Client: Which part of the HPr family phosphocarrier protein, here from a Deltaproteobacteria bacterium, does this nanobody cover? Proteins of this family hand on phosphate during bacterial sugar uptake. The two sequences are these.
Target: MQTIERELTVLNKFGLHARSAATIVKELNKYKSKVVLKKGDAVVDGKSILDIITLNCPKGSRIVAEITGEDAADAIKALTELFANRFGEE
Starting nanobody: QVQLVESGGGLVQAGGSLKVSCAASGRTLSNYVVAWFRQAPGKEREFVSGIFRSGYTVYADSVKGRFTISRDNTKNTVSLQMDSLKPEDTAVYYCAASESKDTGLREEGDLDYWGQGTQVTVSS

Modelled complex:
Amino acid sequence: MQTIERELTVLNKFGLHARSAATIVKELNKYKSKVVLKKGDAVVDGKSILDIITLNCPKGSRIVAEITGEDAADAIKALTELFANRFGEE
Amino acid sequence: QVQLVESGGGLVQAGGSLKVSCAASGRTLSNYVVAWFRQAPGKEREFVSGIFRSGYTVYADSVKGRFTISRDNTKNTVSLQMDSLKPEDTAVYYCAASESKDTGLREEGDLDYWGQGTQVTVSS
Repeated sequence: MQTIERELTVLNKFGLHARSAATIVKELNKYKSKVVLKKGDAVVDGKSILDIITLNCPKGSRIVAEITGEDAADAIKALTELFANRFGEE
Repeated sequence: QVQLVESGGGLVQAGGSLKVSCAASGRTLSNYVVAWFRQAPGKEREFVSGIFRSGYTVYADSVKGRFTISRDNTKNTVSLQMDSLKPEDTAVYYCAASESKDTGLREEGDLDYWGQGTQVTVSS
């Protein structure tokens, strides 16, 4: 069982909103690992669209992803690419 | 290129405490993810502790409960308070940092800038 932490920056124009949250959840559901997203004191399920939106992450926000599981390395790589590519948005 | 400077290393008896500090020349460390690594003679460099820009902290299992990493924005430093030191904590301690927008801190490849290291020696 492996835990990986990575700080990610929200780069897309509209931030983590319904569309980008859905993109995140769709990708992360491919992996068995548990995913937790953290901002300040808030800790939410990275596989829940509502939880991600509640985190309130406009452009420029920094969050920490904590991923636990045997496929954690693959999950964090995929998530990192989504953030880097702005979830396919502007 | 940013230079990282470690300070505070030395010789201490087992059970003692020591604080090492890291500063960046000309740059604000609050914009960096910062981690401490250590290397004992004949061993690979290993992760000790790190702190994200958000303030979230991470520790290797071997140091949890004994070491505390913190930022001091007033002094522009990141420090590692090391309590309950053991002879196996003897190593050169390296400060490392990255300002990349997405990064971890547990692997050497996560960090772009490295200090020269400070020696910590824990005697029996």

Consultant: It covers part of a β-sheet where charged and greasy residues sit side by side. One strand of the target supplies E5, R6, E7, L8 and T9; K38, R62 and V64 come from other strands. The nanobody meets them mainly with CDR2 and CDR3. Everything said here about structure or effect is a model's likely prediction, not yet checked by experiment. The baseline is the best design so far, and a mutant's edits are kept only if it replaces the baseline.

Client: Start with CDR3. What happens with S to R at position 98 and K to Y at position 101?

Consultant: The mutant is inferior by the score, so the baseline stays. K101 gives a backbone H-bond to the target's T9, while S98 has no steady contact. The model offers no trustworthy placement for the new side chains. Perhaps the larger R98 and Y101 disturb the loop that holds that bond, but the two edits can't be separated.

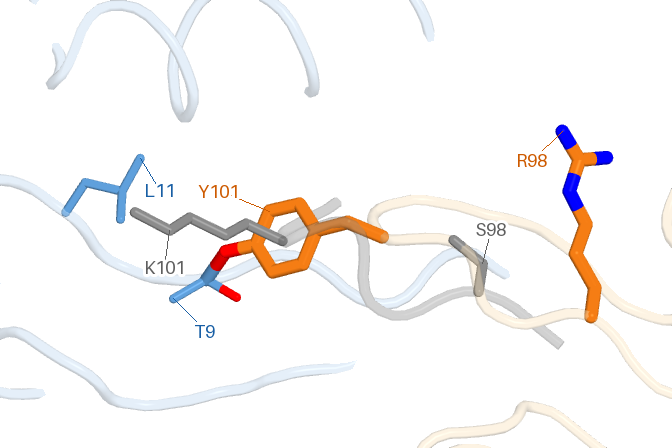
K101Y and S98R near T9 and L11 of the target, with the old side chains gray, the new ones orange and the target's residues blue. Only one of the repeated predictions is pictured each time, with dashes for its possible hydrogen bonds; the discussion ignores those that don't recur across predictions.

Client: Now CDR2, with F to E at position 52 and S to R at position 54.

Consultant: Predicted affinity falls, and neither edit is kept. F52 lies against E5, R6, E7 and V64, and S54 makes a backbone H-bond to E7. The mutant's pose is too uncertain to read. A likely problem is that E52 brings negative charge to a spot already holding E5 and E7, and gives up an aromatic ring.

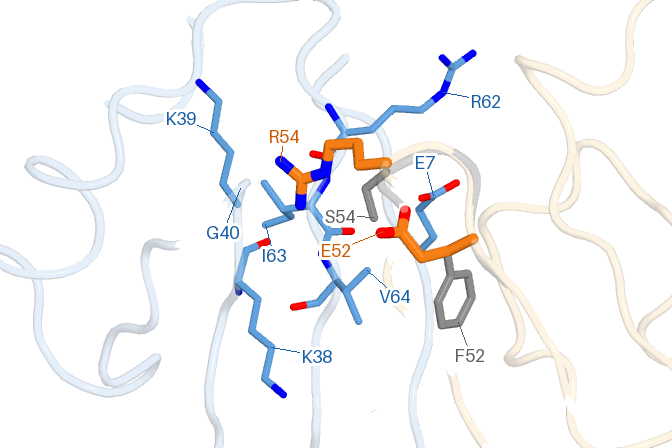
F52E and S54R, laid onto the earlier design's pose, near E7, R62, I63 and V64 of the target.

Client: What about Y to F at position 56 in CDR2, together with G to E at position 104 in CDR3?

Consultant: This pair is predicted to be harmful, and the baseline is unchanged. Y56 H-bonds to K38 and E66 and rests on K38 and V64; G104 only grazes E5 and R6. F56 has no hydroxyl to make those H-bonds, and E104 adds a negative charge close to E5. Either could contribute, though the model is unsure where the new residues go.

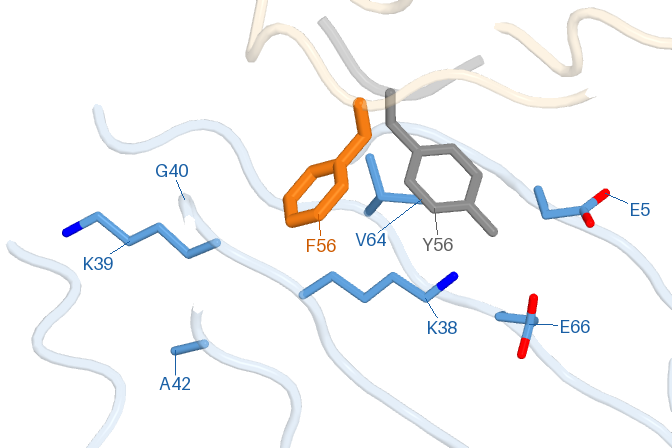
Y56F near K38, V64 and E66 of the target.

Client: Next, V to L at position 33 in CDR1 and V to T at position 58 in CDR2.

Consultant: The modelled interaction gets weaker, so both edits are dropped. V58 sits against E5, and V33 has only a faint contact with E7. These are modest changes in size and polarity, and with no reliable pose for the mutant, the contacts don't explain the loss.

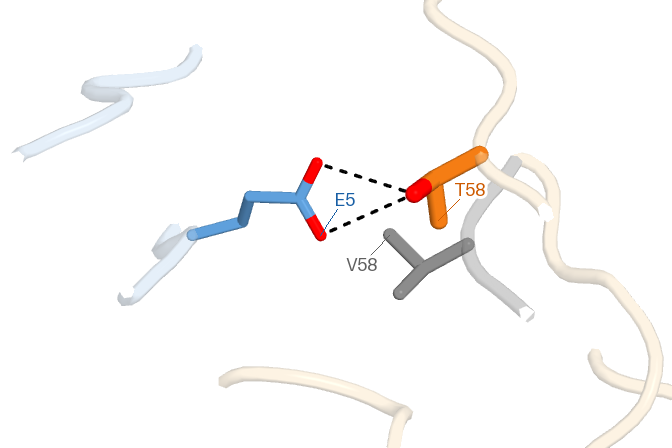
V58T beside E5 of the target.

Client: Then three at once: F to Y at position 52, K to E at position 101 and R to S at position 106, the last two in CDR3.

Consultant: It is expected to be a weaker binder than the baseline, which stands. R106 forms a salt bridge with E5, and S106 has no charge to replace it. That is a plausible cost, but F52 and K101 change too, and the mutant's contacts can't be read with confidence.

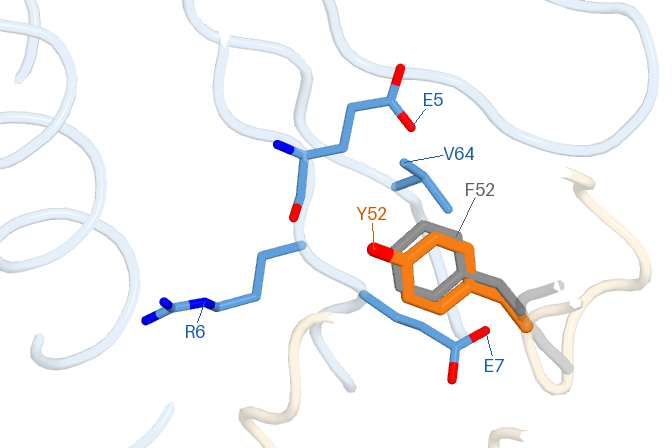
F52Y near E5, R6, E7 and V64 of the target.

Client: And R to N at position 53 in CDR2, with D to N at 102 and R to K at 106 in CDR3?

Consultant: Inferior by the score; nothing is carried forward. R53 does a lot in the baseline: a backbone H-bond and a salt bridge to E7, plus packing on E7 and R62, despite the like charge of R62. D102 touches L8. N53 can't form the salt bridge, which may matter, but the model doesn't commit to a pose and the edits come as a set.

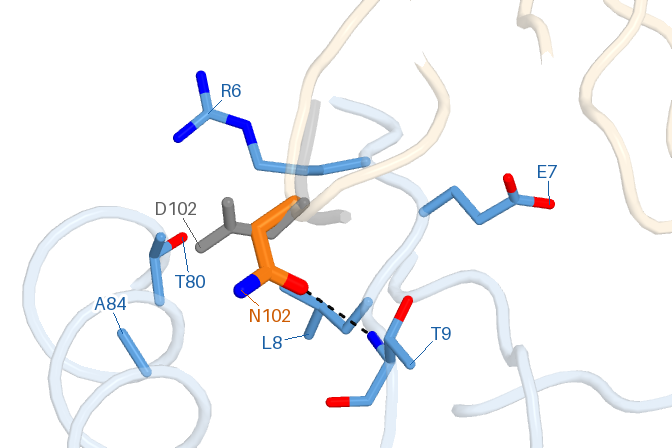
D102N near L8, T9, T80 and A84 of the target.

Client: Take position 53 by itself, then: R to D.

Consultant: Predicted affinity falls here too, and R53 remains. With a single edit, the loss belongs to this change. D53 reverses the charge facing E7, so attraction probably becomes repulsion. R62 might have welcomed a negative residue, yet that evidently doesn't compensate. The new placement itself is uncertain.

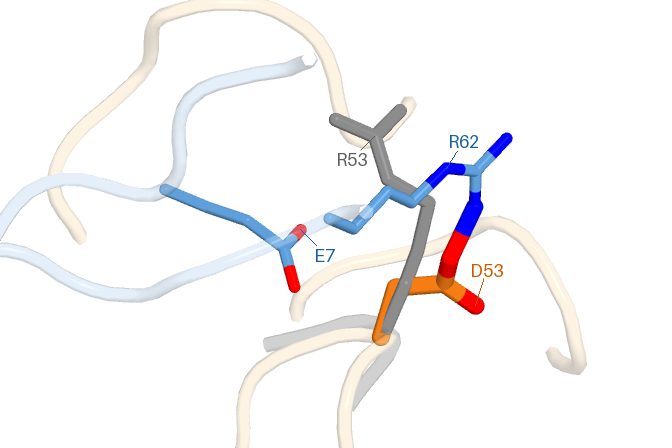
R53D near E7 and R62 of the target.

Client: Back to position 56, now Y to S, with G to H at position 104.

Consultant: The mutant is a weaker binder by prediction, and the baseline holds. S56 is much smaller than Y56, so it probably can't cover K38 and V64 as the ring does. H104 puts a bulky side chain where glycine had none. The model gives no dependable view of either, so the blame stays shared.

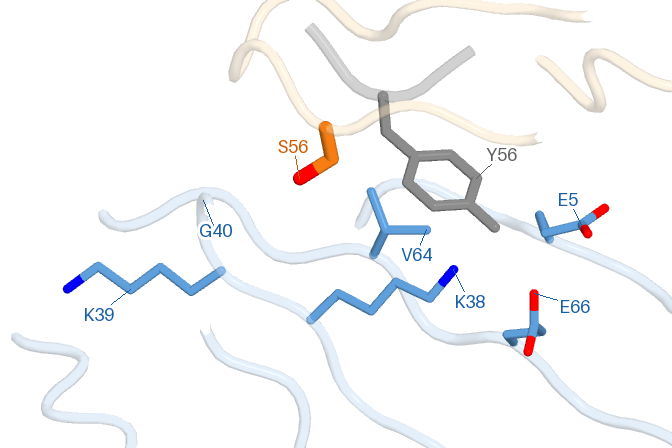
Y56S near K38, V64 and E66 of the target.

Client: In CDR3, how do T to V at position 103 and R to F at position 106 do?

Consultant: They are predicted to be harmful together, and neither is adopted. T103 holds E7 through a bond between the two backbones, which a new side chain need not break. R106 is different: its salt bridge with E5 depends on charge, and F106 has none. That makes R106F the easier loss to explain, but the pair doesn't prove it.

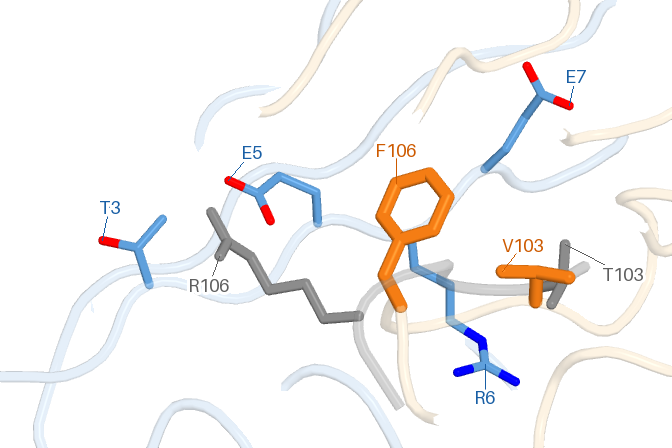
T103V and R106F, laid onto the earlier design's pose, near E5, R6 and E7 of the target.

Client: Another triple: F to Y at 52, K to Y at 101, and L to F at 111, further along CDR3.

Consultant: This one also scores below the baseline, which doesn't change. L111 has no steady contact with the target, so any effect of F111 would be indirect. The other two edits alter residues that touch the strand, F52 by packing and K101 by its backbone bond to T9. Without a confident pose, the cause stays open.

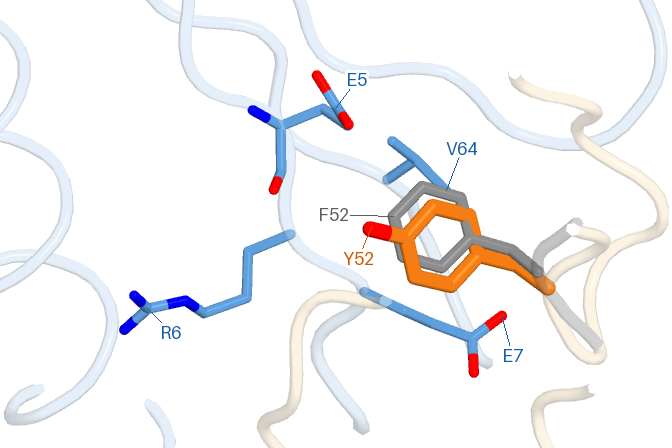
F52Y near E5, R6, E7 and V64 of the target.

Client: Now Y to W at position 56, K to F at 101 and D to F at 102.

Consultant: The modelled interaction gets much stronger, and this mutant becomes the baseline with all three edits. W56 gives up the H-bonds to K38 and E66 but packs on K38, V43 and V64. F101 keeps the backbone bond to T9, adds a backbone-backbone one, and lies on T9 and L11. F102 reaches from L8 to T9, L11, T80, F83 and A84. Two aromatic rings probably suit this greasy area better than charged K and D, though the edits arrive together and no single one earns the credit.

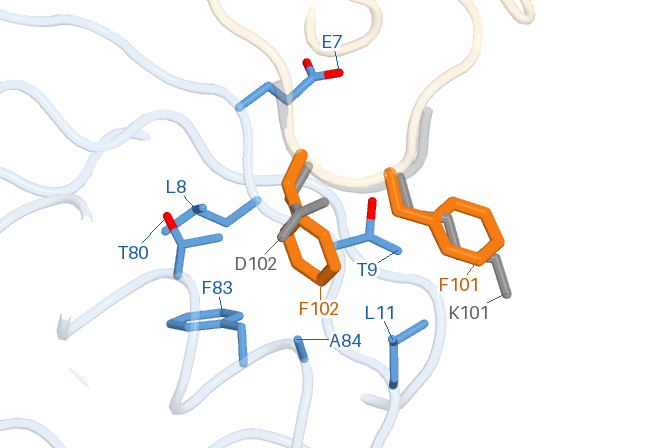
D102F and K101F near L8, T9, L11, T80, F83 and A84 of the target.

Client: On that baseline, S to T at position 54 in CDR2, alone.

Consultant: Expected to be a stronger binder, so T54 is carried forward. The backbone H-bond to E7 survives, and the side chain now packs on E7, R62, I63 and V64. The extra methyl group likely supplies that contact, and since nothing else changes, the gain belongs to this edit.

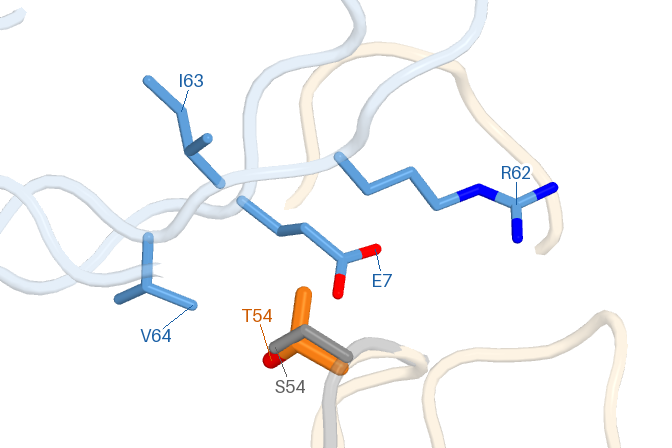
S54T near E7, R62, I63 and V64 of the target.

Client: Three in CDR3: F to S at 101, T to I at 103 and R to K at 106.

Consultant: Predicted affinity drops sharply, and the baseline keeps F101, T103 and R106. Here the model does show the contacts. S101 retains both backbone bonds to T9, I103 retains its bond to E7, and K106 retains the salt bridge with E5. What goes is the packing of F101 on T9 and L11, along with T54's contact with I63. The lost ring is a reasonable suspect, not a proven one.

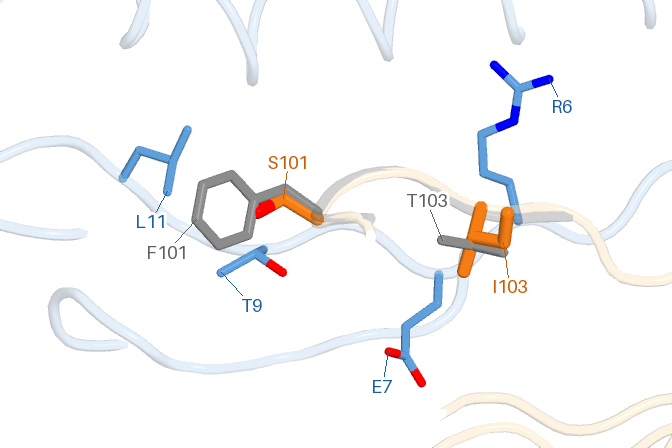
F101S and T103I near E7, T9 and L11 of the target.

Client: Then F to K at position 101 by itself, which restores the starting residue there.

Consultant: Far inferior by the score, so F101 stays. K101 has no steady contact with the target, the whole pose shifts, and F52 loses R6. The starting design does place a K here, but beside D102 rather than F102. In the present setting, a charged, flexible chain probably can't replace the ring on T9 and L11.

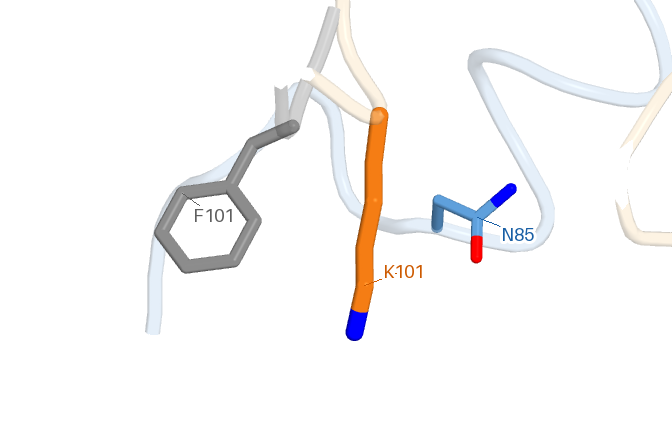
F101K near N85 of the target, with the old binder laid onto the new pose.

Client: What of R to L at position 53, T to S at 103 and G to T at 104?

Consultant: The set is predicted to be very harmful, and none of it is kept. L53 can pack but has no charge for E7, so losing that salt bridge is a likely part of the damage. S103 and T104 change the loop as well, and the model can't place the mutant confidently enough to divide the loss.

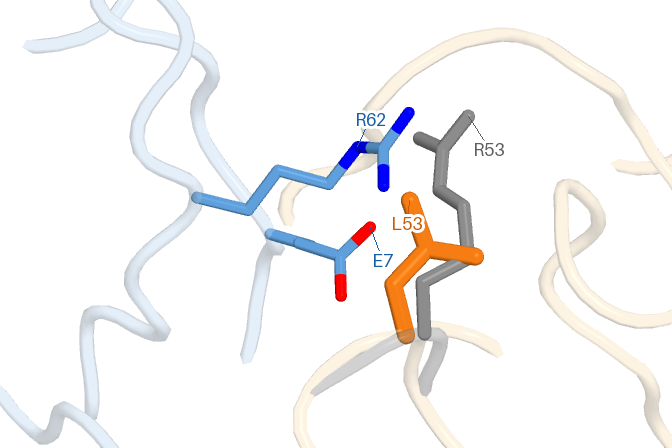
R53L, laid onto the earlier design's pose, near E7 and R62 of the target.

Client: F to Y at position 52 again, now with F to A at 101.

Consultant: A weaker binder is expected, and the baseline stands. Y52 gains an H-bond to E5 and still packs on E7 and V64, but loses R6, and V58 lets go of E5. A101 keeps both backbone bonds to T9 without the packing on T9 and L11. The new H-bond apparently doesn't make up for the lost contact, whichever edit costs more.

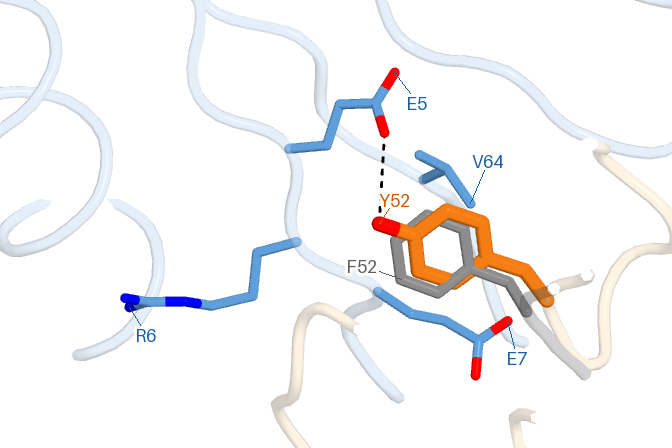
F52Y near E5, R6, E7 and V64 of the target.

Client: Now W to N at position 56, with S to G at position 98.

Consultant: This mutant is superior by the score, and both edits join the baseline. The contacts don't say why: N56 touches K38 and V64, just as W56 does in the current baseline, and position 98 has no steady contact before or after. The pair shows that a large ring at 56 isn't essential here, without telling us which edit helps.

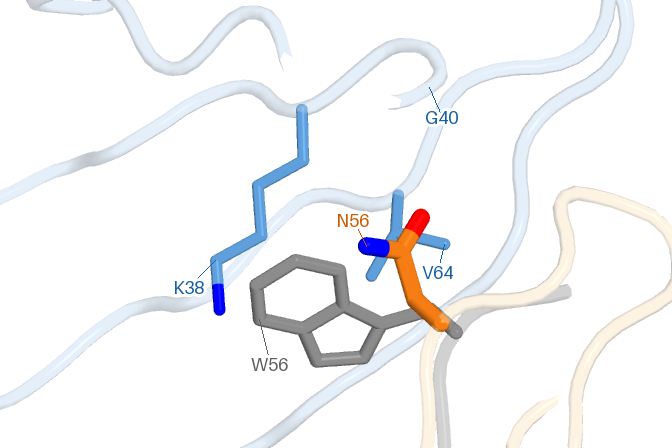
W56N near K38, G40 and V64 of the target.

Client: Three neighbors in CDR2: F to Y at 52, R to P at 53 and T to S at 54.

Consultant: The modelled interaction gets much weaker, so all three are left out. P53 has no charge to pair with E7, and S54 lacks the methyl group that helps T54 pack. Both probably hurt, but Y52 changes at the same time, and the resulting pose isn't reliable.

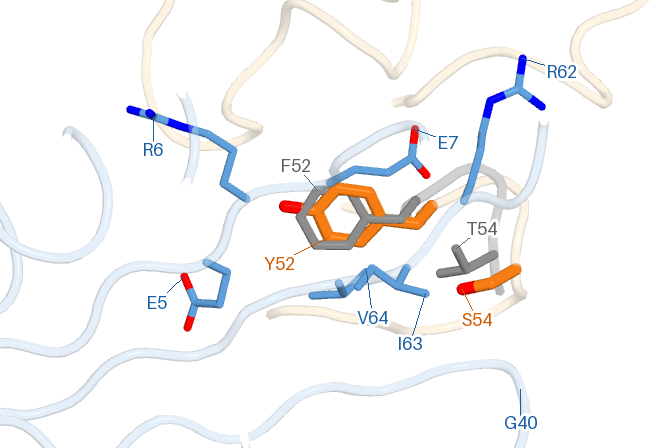
F52Y and T54S, laid onto the earlier design's pose, near E5, E7, R62, I63 and V64 of the target.

Client: And F to V at position 102, alone?

Consultant: Predicted affinity falls a long way, and F102 stays. V102 still touches L8 and T80 and picks up R6, but loses T9, L11, F83 and A84; N56 also loses K38. V is greasy but small, so it likely can't span the area the ring covers.

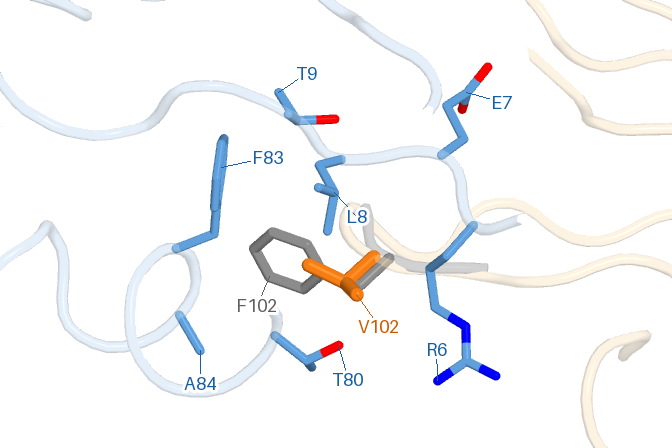
F102V near L8, T9, T80, F83 and A84 of the target.

Client: Which design is the overall best, then?

Consultant: The one carrying S54T, Y56N, S98G, K101F and D102F relative to the start. It is predicted to be far better than the starting nanobody, with a confident modelled interface.
Best design: QVQLVESGGGLVQAGGSLKVSCAASGRTLSNYVVAWFRQAPGKEREFVSGIFRTGNTVYADSVKGRFTISRDNTKNTVSLQMDSLKPEDTAVYYCAAGESFFTGLREEGDLDYWGQGTQVTVSS

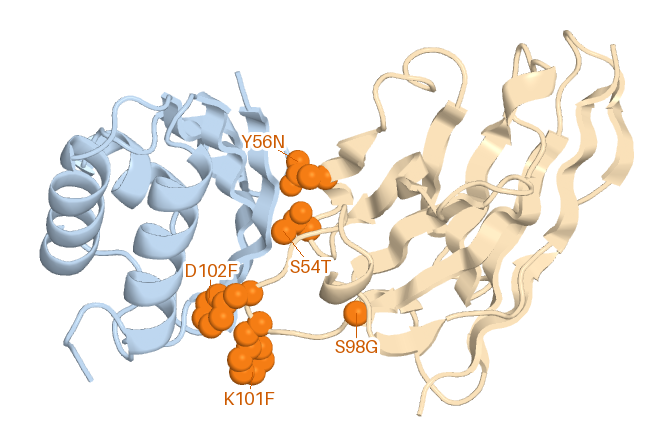
The whole complex, target pale blue and nanobody pale orange, with the side chains that differ from the start as orange spheres.

Client: What does this target want from a binder?

Consultant: The predictions favor aromatic rings in CDR3, at 101 and 102, over the greasy patch formed by L8, T9, L11, T80, F83 and A84. F102 has the clearest support, since the smaller V alone costs a lot. At 101, K alone is also very costly, and A and S do worse in company.

In CDR2, they favor a positive R53 opposite E7. D fails alone, and N, L and P fail within groups. T54 beats S54 in a direct comparison. F52 looks worth keeping, as every mutant with Y or E there scores worse, though never as a lone edit. Position 56 is more open: W and N both appear in improved designs, F and S only in losing pairs.

R106 offers E5 a positive partner. K can keep that bridge, but only appears in losing sets. The backbone bond from T103 to E7 is worth protecting, and G104 is best left small, since E, H and T all come with losses, again never alone.

So avoid negative charge facing E5 and E7, and avoid small or charged side chains where the CDR3 rings sit. An added H-bond isn't a safe trade for lost packing.